The starting design was a 79-residue minibinder with three helices, and it had no reliably predicted position on its target, pyrroline-5-carboxylate reductase from Enterobacterales. All structures and effects on binding described here were computed from a model of the interface, not measured.

Target sequence: MQHRKIAFIGAGNMAHAIIAGLVNHGYPASMITVCSPTPVRRDKLAEQYGIISSHDNLAAVKAAEVIILAVKPQMMKEVCEPLQNATNFDQKLVMTIAAGIPAERYNDYFAHQLNLVRIMPNTPSLVGKGVSGLFAQGRFLNQTNSLLKS

Starting binder: MEEFEEFEEEELSEEEFEELLAEAIIEYLMTEDEGHEEFAKIIEELEELEKTHPGNPKIQYLLELFTQLYRFRIKQQNQ

Structure prediction before any mutation:
Amino acid sequence: MQHRKIAFIGAGNMAHAIIAGLVNHGYPASMITVCSPTPVRRDKLAEQYGIISSHDNLAAVKAAEVIILAVKPQMMKEVCEPLQNATNFDQKLVMTIAAGIPAERYNDYFAHQLNLVRIMPNTPSLVGKGVSGLFAQGRFLNQTNSLLKS
Amino acid sequence: MEEFEEFEEEELSEEEFEELLAEAIIEYLMTEDEGHEEFAKIIEELEELEKTHPGNPKIQYLLELFTQLYRFRIKQQNQ
């Protein structure tokens, strides 16, 4: 089983939830690095889950195969622009959980055409209402599992 | 003439929605490199839901998300 190195830029509640889920399902904690400007949140996560705590965003991004941008949208330019020369991004996946920033803006921040996945839609009303209906139906993820088992 | 009142809508709290998104990201990251066929099956199921619920913004969002994930996995497999 191969595991990608993952760098979380930001140590908020969403980063916490993803880290907890990965480690609790057996993802190697040594393959996960969390970065934040202050040590309180990142060191707590490292203590709780055994992951790597780092202040050095550039080193974390350079080492990672997957980069998860988990900072607030208003901080995104300030956080991302210093990273643009940290590495060659051609083989890296960048995931963002911030709402309201179009894909081309991220490409501007990194001065590179990213392999970008935007987890949050640009339209906040879609986030609040739309997902509940699909999961209340309970069909697509559970149905995919059932198909794989037969 | 009120066929329905504003009962509890199936609206997720911000916390519940974040949990669901975290689960999607976790599933993607836990899936091995050859797991791209699983994403293709999810996309097919979402396309069938789109036919029965045309223009549903939740279905369109999930299609776009899983299509991006699938494309990246295919790109990695060809590298």
């Amino acid at each position: 089983m191969q595991h990608r190195k993952i760098a979380f830029i930001g140590a908020g509640n969403m980063a916490h939830a993803i880290i907890a889920g990965l480690v609790n399902h057996g993802y190697p904690a040594s393959m996960i690095t969390v970065c934040s400007p202050t040590p309180v949140r990142r060191d707590k996560l490292a203590e709780q889950y055994g992951i790597i705590s780092s202040h050095d965003n550039l080193a974390a991004v350079k080492a990672a195969e997957v980069i998860i941008l988990a900072v607030k949208p208003q901080m995104m330019k300030e956080v991302c622009e210093p990273l643009q020369n940290a590495t060659n991004f051609d083989q890296k996946l960048v995931m963002t959980i911030a709402a309201g920033i179009p894909a081309e803006r991220y490409n501007d921040y990194f001065a590179h055409q990213l392999n970008l996945v935007r987890i949050m839609p640009n339209t906040p009303s879609l986030v609040g209402k739309g997902v509940s209906g699909l999961f209340a139906q309970g069909r697509f993820l559970n149905q995919t599992n059932s198909l794989l088992k037969s | 003439m009120e066929e329905f009142e504003e009962f509890e809508e199936e609206e997720l709290s911000e916390e519940e929605f974040e949990e669901l998104l975290a689960e999607a990201i976790i599933e993607y990251l836990m899936t091995e490199d050859e797991g791209h066929e699983e994403f293709a099956k999810i996309i097919e199921e979402l396309e069938e839901l789109e036919k029965t619920h045309p223009g549903n913004p939740k279905i369109q969002y999930l299609l776009e998300l899983f299509t991006q994930l699938y494309r990246f996995r295919i790109k990695q497999q060809n590298q």

Every replacement was made in the binder, on the best design so far, called the reference.

## Design 1: position 57

Here proline 57 to glutamate was examined, at a helix 3 site with no assignable contacts. Predicted binding was essentially unaffected. The binder still had no settled position, and the start remained the reference.

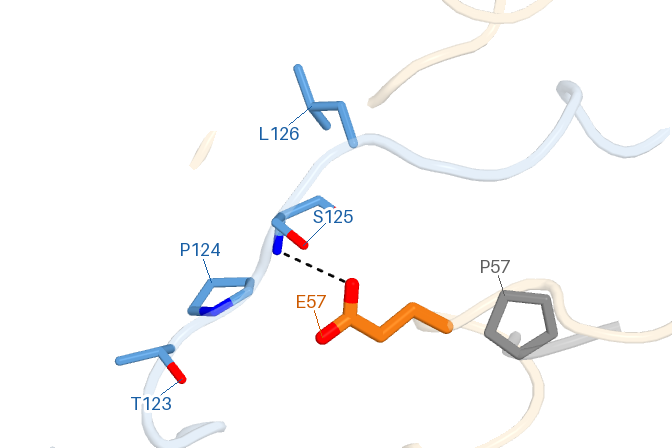
Proline 57 to glutamate, with the old side chain gray, the new one orange, and target Thr123, Pro124, Ser125 and Leu126 blue. Only one of the repeated predictions is pictured each time, with dashes for its possible hydrogen bonds; the description keeps to bonds found in a majority of the models.

## Design 2: positions 30, 46 and 53

Methionine 30 to glutamate in helix 1, leucine 46 to isoleucine in helix 2 and histidine 53 to glutamate in a loop also altered sites without known partners. Introducing them brought a decline in predicted binding. Placement stayed uncertain, so no contact explained it.

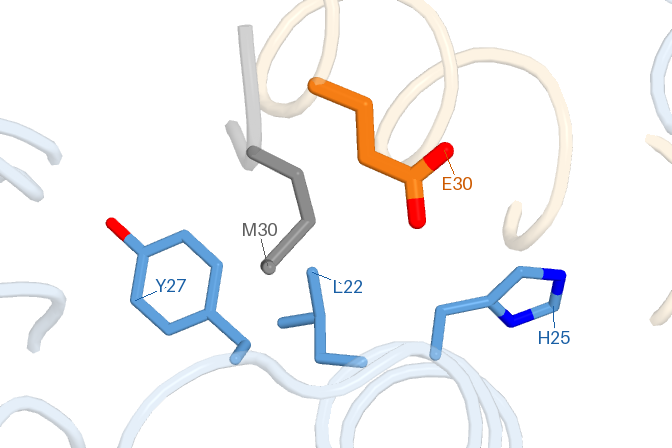
Methionine 30 to glutamate, with target Leu22, His25 and Tyr27.

## Design 3: positions 14 and 26

Glutamate 14 to glutamine and isoleucine 26 to valine both lay in the still unplaced helix 1. Relative to the reference, this design was predicted to bind better, and it took over. The binder now settled with Val26 against target Ile18, Gly21 and Leu22, while Gln14 made no lasting contact. The smaller valine may have fitted that target helix more closely, though neither replacement was tested alone.

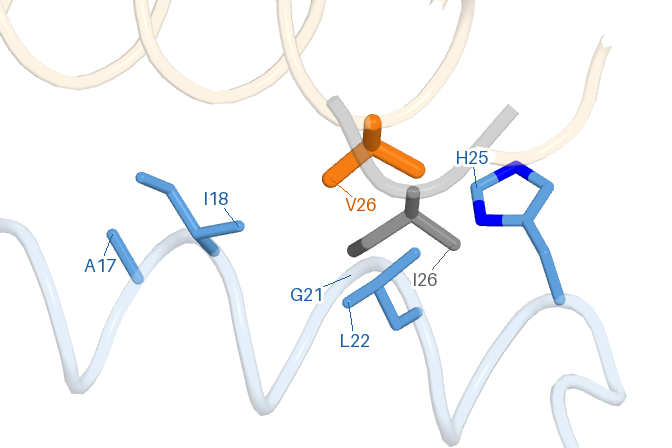
Isoleucine 26 to valine, with target Ile18, Gly21 and Leu22.

## Design 4: positions 35 and 68

Glycine 35 to phenylalanine changed a loop residue without a steady partner. Glutamine 68 to methionine changed a helix 3 residue that touched target Val117 and hydrogen-bonded to the backbone of target Arg118. Engineered into the reference, the pair loosened predicted binding. The binder's position became uncertain, perhaps through loss of the glycine's flexibility or the glutamine's polar amide.

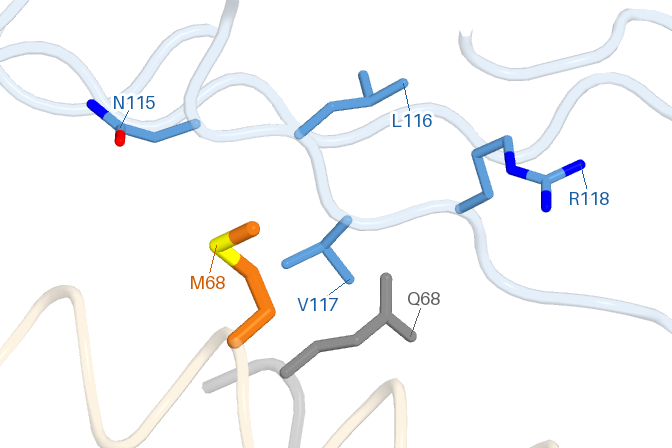
Glutamine 68 to methionine, with target Val117 and Arg118.

## Design 5: positions 42 and 61

Isoleucine 42 to valine altered a helix 2 contact with target Phe140. Tyrosine 61 to histidine altered a helix 3 ring that lay on target Pro121 and hydrogen-bonded to the target's Ile119 backbone. The variant bound better in the model and became the reference.

Val42 kept its partner. His61 hydrogen-bonded to the target backbone at Arg118 and Ile119 and rested on target Met120 and Pro121, although binder Gln68 lost its own backbone bond. Histidine's compact ring, with two nitrogens, plausibly suited this exposed backbone, but its effect was not isolated.

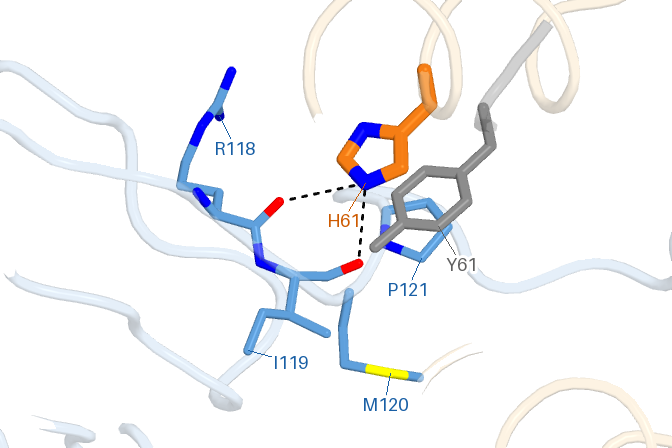
Tyrosine 61 to histidine, with target Arg118, Ile119, Met120 and Pro121.

## Design 6: positions 12, 27 and 33

The replacements were leucine 12 to alanine, glutamate 27 to glycine and aspartate 33 to leucine. Leu12, in a loop, had paired backbones with target Val127 and touched target Lys129. Glu27 in helix 1 had met target Phe140 and Leu141, and loop residue Asp33 had formed a salt bridge with target Arg4.

Judged against the reference, the set conferred greatly diminished predicted binding. No dependable placement survived. Lost packing, a lost charge pair and a helix-weakening glycine could each have contributed.

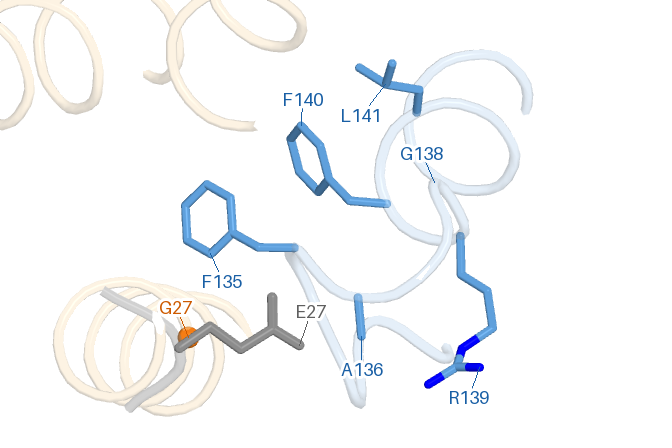
Glutamate 27 to glycine, with target Phe135, Phe140 and Leu141.

## Design 7: positions 76 and 77

Here glutamine 76 to aspartate and glutamine 77 to tyrosine were examined, at the end of helix 3. Gln76 had grazed target Gln91, and Gln77 had no regular partner. Predicted binding was about unchanged, so the reference stood. Asp76 gained a salt bridge with target Arg4, possibly offset by binder Leu65 losing contact with target Val117.

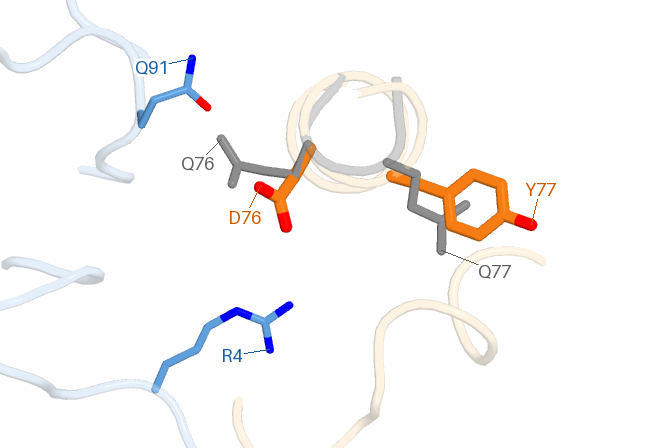
Glutamine 76 to aspartate and glutamine 77 to tyrosine, with target Arg4 and Gln91.

## Design 8: positions 24, 59 and 73

Alanine 24 to methionine in helix 1 accompanied isoleucine 59 to alanine and arginine 73 to phenylalanine in helix 3. Ala24 had sat against target Phe135, Ile59 had brushed target Val131, and Arg73 had lain near the like-charged target Arg4.

Introducing these produced a steep decline in predicted binding and left the binder without a clear position. Methionine may have crowded a space sized for alanine, or trimming Ile59 may have weakened the fold. Any relief of charge repulsion did not compensate.

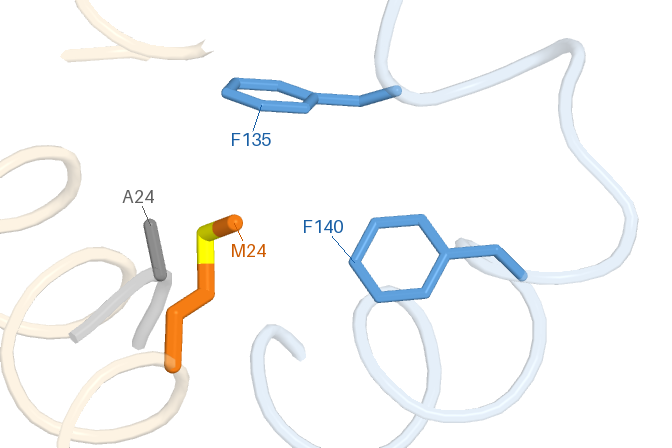
Alanine 24 to methionine, with target Phe135 and Phe140.

## Design 9: position 36

Histidine 36 to isoleucine changed a helix 2 residue with no persistent target contact. Relative to the reference, it probably bound better, according to the model, and it was carried forward. Ile36 found no partner either, so contacts did not explain the gain.

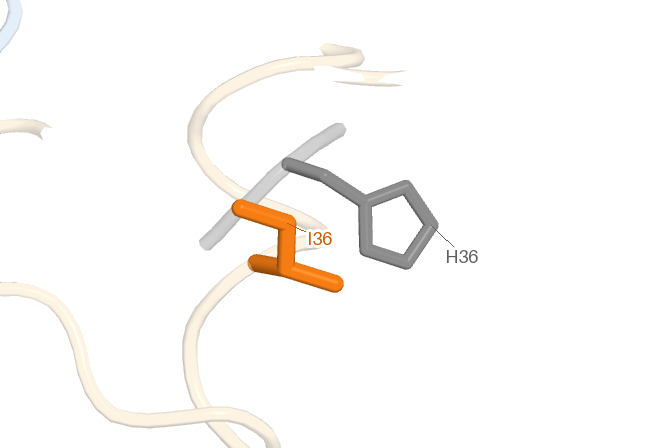
Histidine 36 to isoleucine, with no target residue near enough to draw.

## Design 10: positions 11, 53 and 58

This design combined glutamate 11 to asparagine and histidine 53 to tyrosine, both in loops, with lysine 58 to arginine in helix 3. Glu11 had touched target Leu126 and Val127, hydrogen-bonding to the latter's backbone. His53 had been unengaged, and Lys58 had met target Leu126 and Val131. Built into the reference, the replacements tightened predicted binding and were kept.

Asn11 retained the packing but bonded to the backbone of target Gly128. Tyr53 reached target Gly130, and Arg58 bonded to the backbone of target Ser125. Together they may have held this stretch of the target more fully.

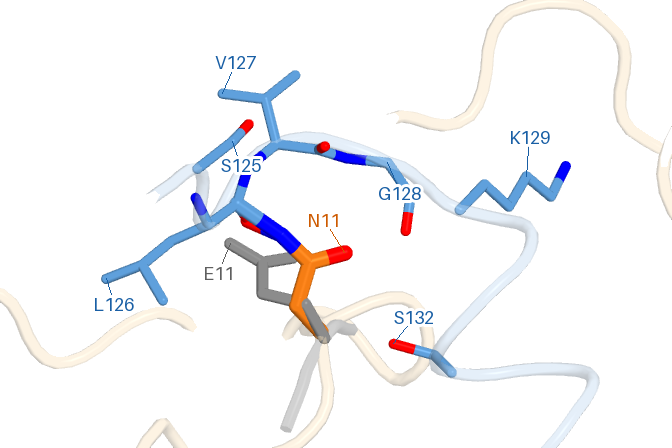
Glutamate 11 to asparagine, with target Leu126, Val127 and Gly128.

## Design 11: positions 38, 53 and 75

Next came glutamate 38 to aspartate, tyrosine 53 to leucine and lysine 75 to tyrosine. Glu38 in helix 2 had lacked a partner, Tyr53 had touched target Gly130, and Lys75 in helix 3 had hydrogen-bonded to target Asn115. The variant was predicted to bind about as well and was not kept. Tyr75 bonded to the backbone of target Asp90, while Leu53 lost the glycine contact and binder Asn11 lost its hydrogen bond, suggesting an even trade.

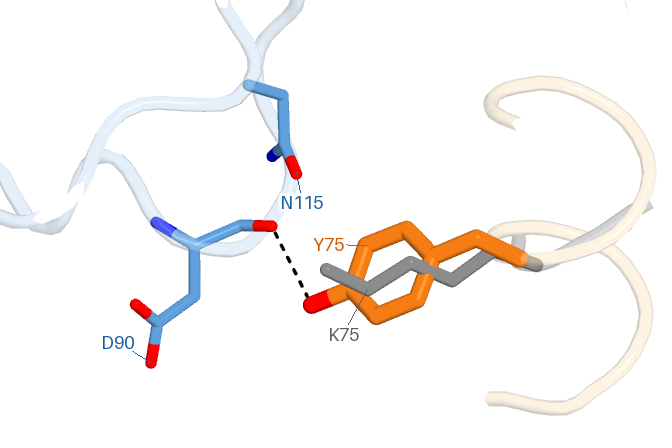
Lysine 75 to tyrosine, with target Asp90 and Asn115.

## Design 12: positions 22, 46 and 65

Alanine 22 to valine, leucine 46 to isoleucine and leucine 65 to isoleucine placed one replacement in each helix. Ala22 had touched target Met14, Leu46 had no stable contact, and Leu65 had skimmed target Val117 to Ile119. Judged against the reference, they conferred no clear change in predicted binding and were dropped.

Val22 added target Ala17 and Ile18, and Ile65 settled on target Val117 and Ile119. Hydrogen bonds lost by binder Asn11 and His61 may have cancelled the extra packing.

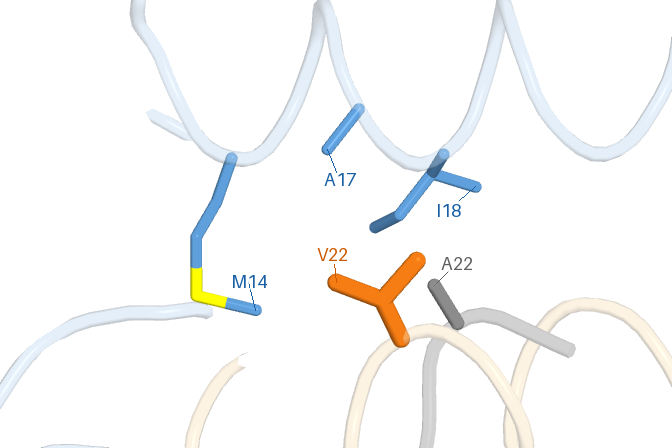
Alanine 22 to valine, with target Met14, Ala17 and Ile18.

## Design 13: position 27

Here glutamate 27 to threonine was examined, at a site with no steady target contact in this reference. Computed binding was largely unaffected, and the reference stayed. Thr27 only grazed target Thr144, so the site probably contributed little in this arrangement.

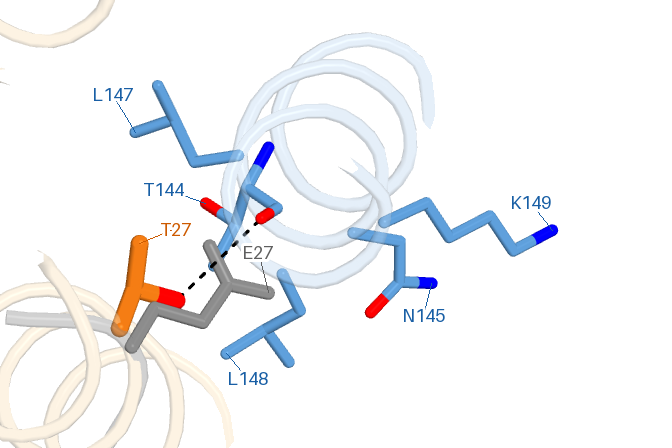
Glutamate 27 to threonine, with target Thr144, Asn145 and Leu147.

## Design 14: positions 31, 44 and 57

Threonine 31 to glycine in a loop and glutamate 44 to lysine in helix 2 joined proline 57 to glutamate. Only Pro57 had a regular partner, target Ser125. Introducing the three gave a decline in predicted binding.

Glu57 hydrogen-bonded to target Thr123 and Gly31 brushed target Arg4, but binder Leu29, Arg73 and Gln76 lost contacts with target Ile6, Arg4 and Gln91, respectively. Loosening that side of the interface may have outweighed gains around the target loop.

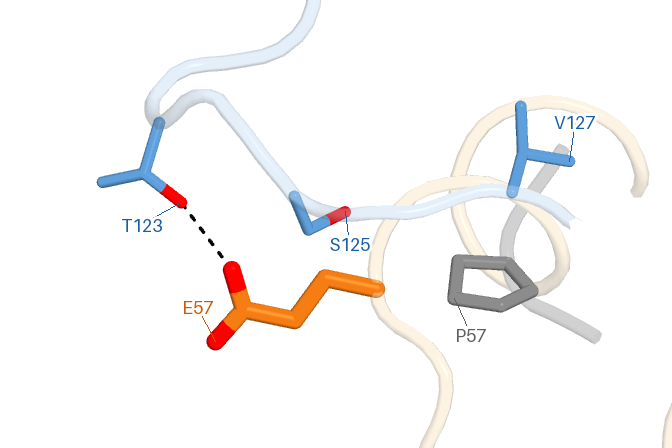
Proline 57 to glutamate, with target Thr123, Ser125 and Val127.

## Design 15: positions 12, 38 and 58

The replacements were leucine 12 to valine, glutamate 38 to glycine and arginine 58 to isoleucine. Leu12 had lightly touched target Val131 and Ser132, and Glu38 had been unengaged. Arg58 had met target Val131 and bonded to the target's Ser125 backbone. Relative to the reference, this design was expected to bind better, and it replaced it.

Val12 paired backbones with target Val127, as leucine had in some earlier designs, and Gly38 grazed target Phe140. Ile58 lay against target Pro121 and Val127, with binder Val12 and Phe17 also packing around that valine. This nonpolar cluster may have been worth more than arginine's hydrogen bond.

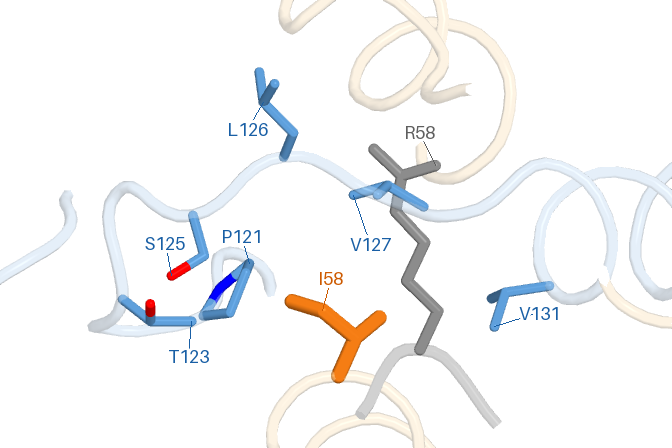
Arginine 58 to isoleucine, with target Pro121, Ser125, Val127 and Val131.

## Design 16: positions 27, 62 and 72

Glutamate 27 to serine accompanied leucine 62 to glycine and phenylalanine 72 to threonine. In this reference Glu27 touched target Leu141. From helix 3, Leu62 met target Phe135, and Phe72 covered target Lys92, Leu93 and Asn115. Engineered into the reference, the replacements sharply loosened predicted binding. The binder could no longer be placed reliably, probably reflecting the loss of large nonpolar side chains and a helix weakened by glycine.

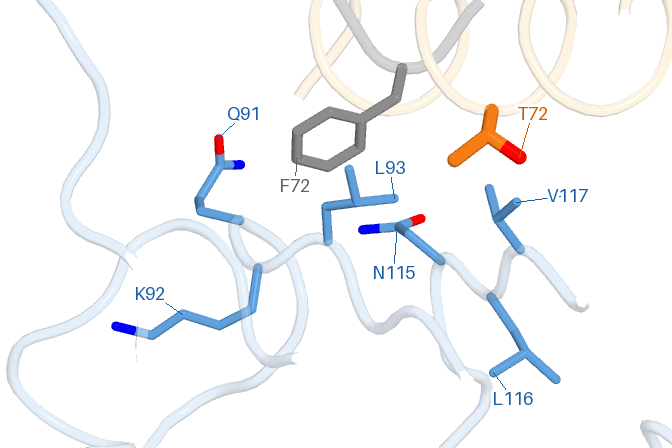
Phenylalanine 72 to threonine, with target Lys92, Leu93 and Asn115.

## What the predictions favored

Design 15 was the best overall, with a confidently modelled interface and far better predicted binding than the start.

Final binder: MEEFEEFEEENVSQEEFEELLAEAIVEYLMTEDEGIEGFAKVIEELEELEKTYPGNPIIQHLLELFTQLYRFRIKQQNQ

It carried Asn11, Val12, Gln14, Val26, Ile36, Gly38, Val42, Tyr53, Ile58 and His61.

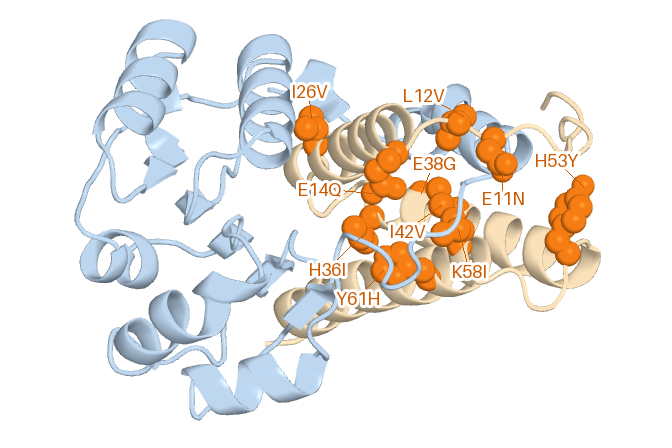
The final complex, with the target pale blue, the binder pale orange and side chains that differ from the start as orange spheres.

The predictions favored a broad nonpolar face. On helix 1, compact Val26 met the target helix around Gly21, flanked by binder Ile25, Leu29 and Met30. Binder Leu20, Leu62 and Phe66 gathered on target Phe135, Val42 met target Phe140 and Leu141, and Phe72 covered target Leu93. Nonpolar side chains at binder positions 12, 17 and 58 surrounded target Val127.

The favored polar contacts mostly engaged the target backbone, through histidine at binder position 61 and through binder loop residues 10 to 12. Binder Asp33 also supplied a negative charge beside target Arg4.

The predictions disfavored combinations that put glycine at helical contact positions 27 or 62, stripped Asp33 or Phe72, enlarged Ala24, or placed a charge at 30. Designs that gained a salt bridge or extra packing while losing other contacts came out no better. Most replacements were tested in groups, so these preferences for individual positions remained inferences.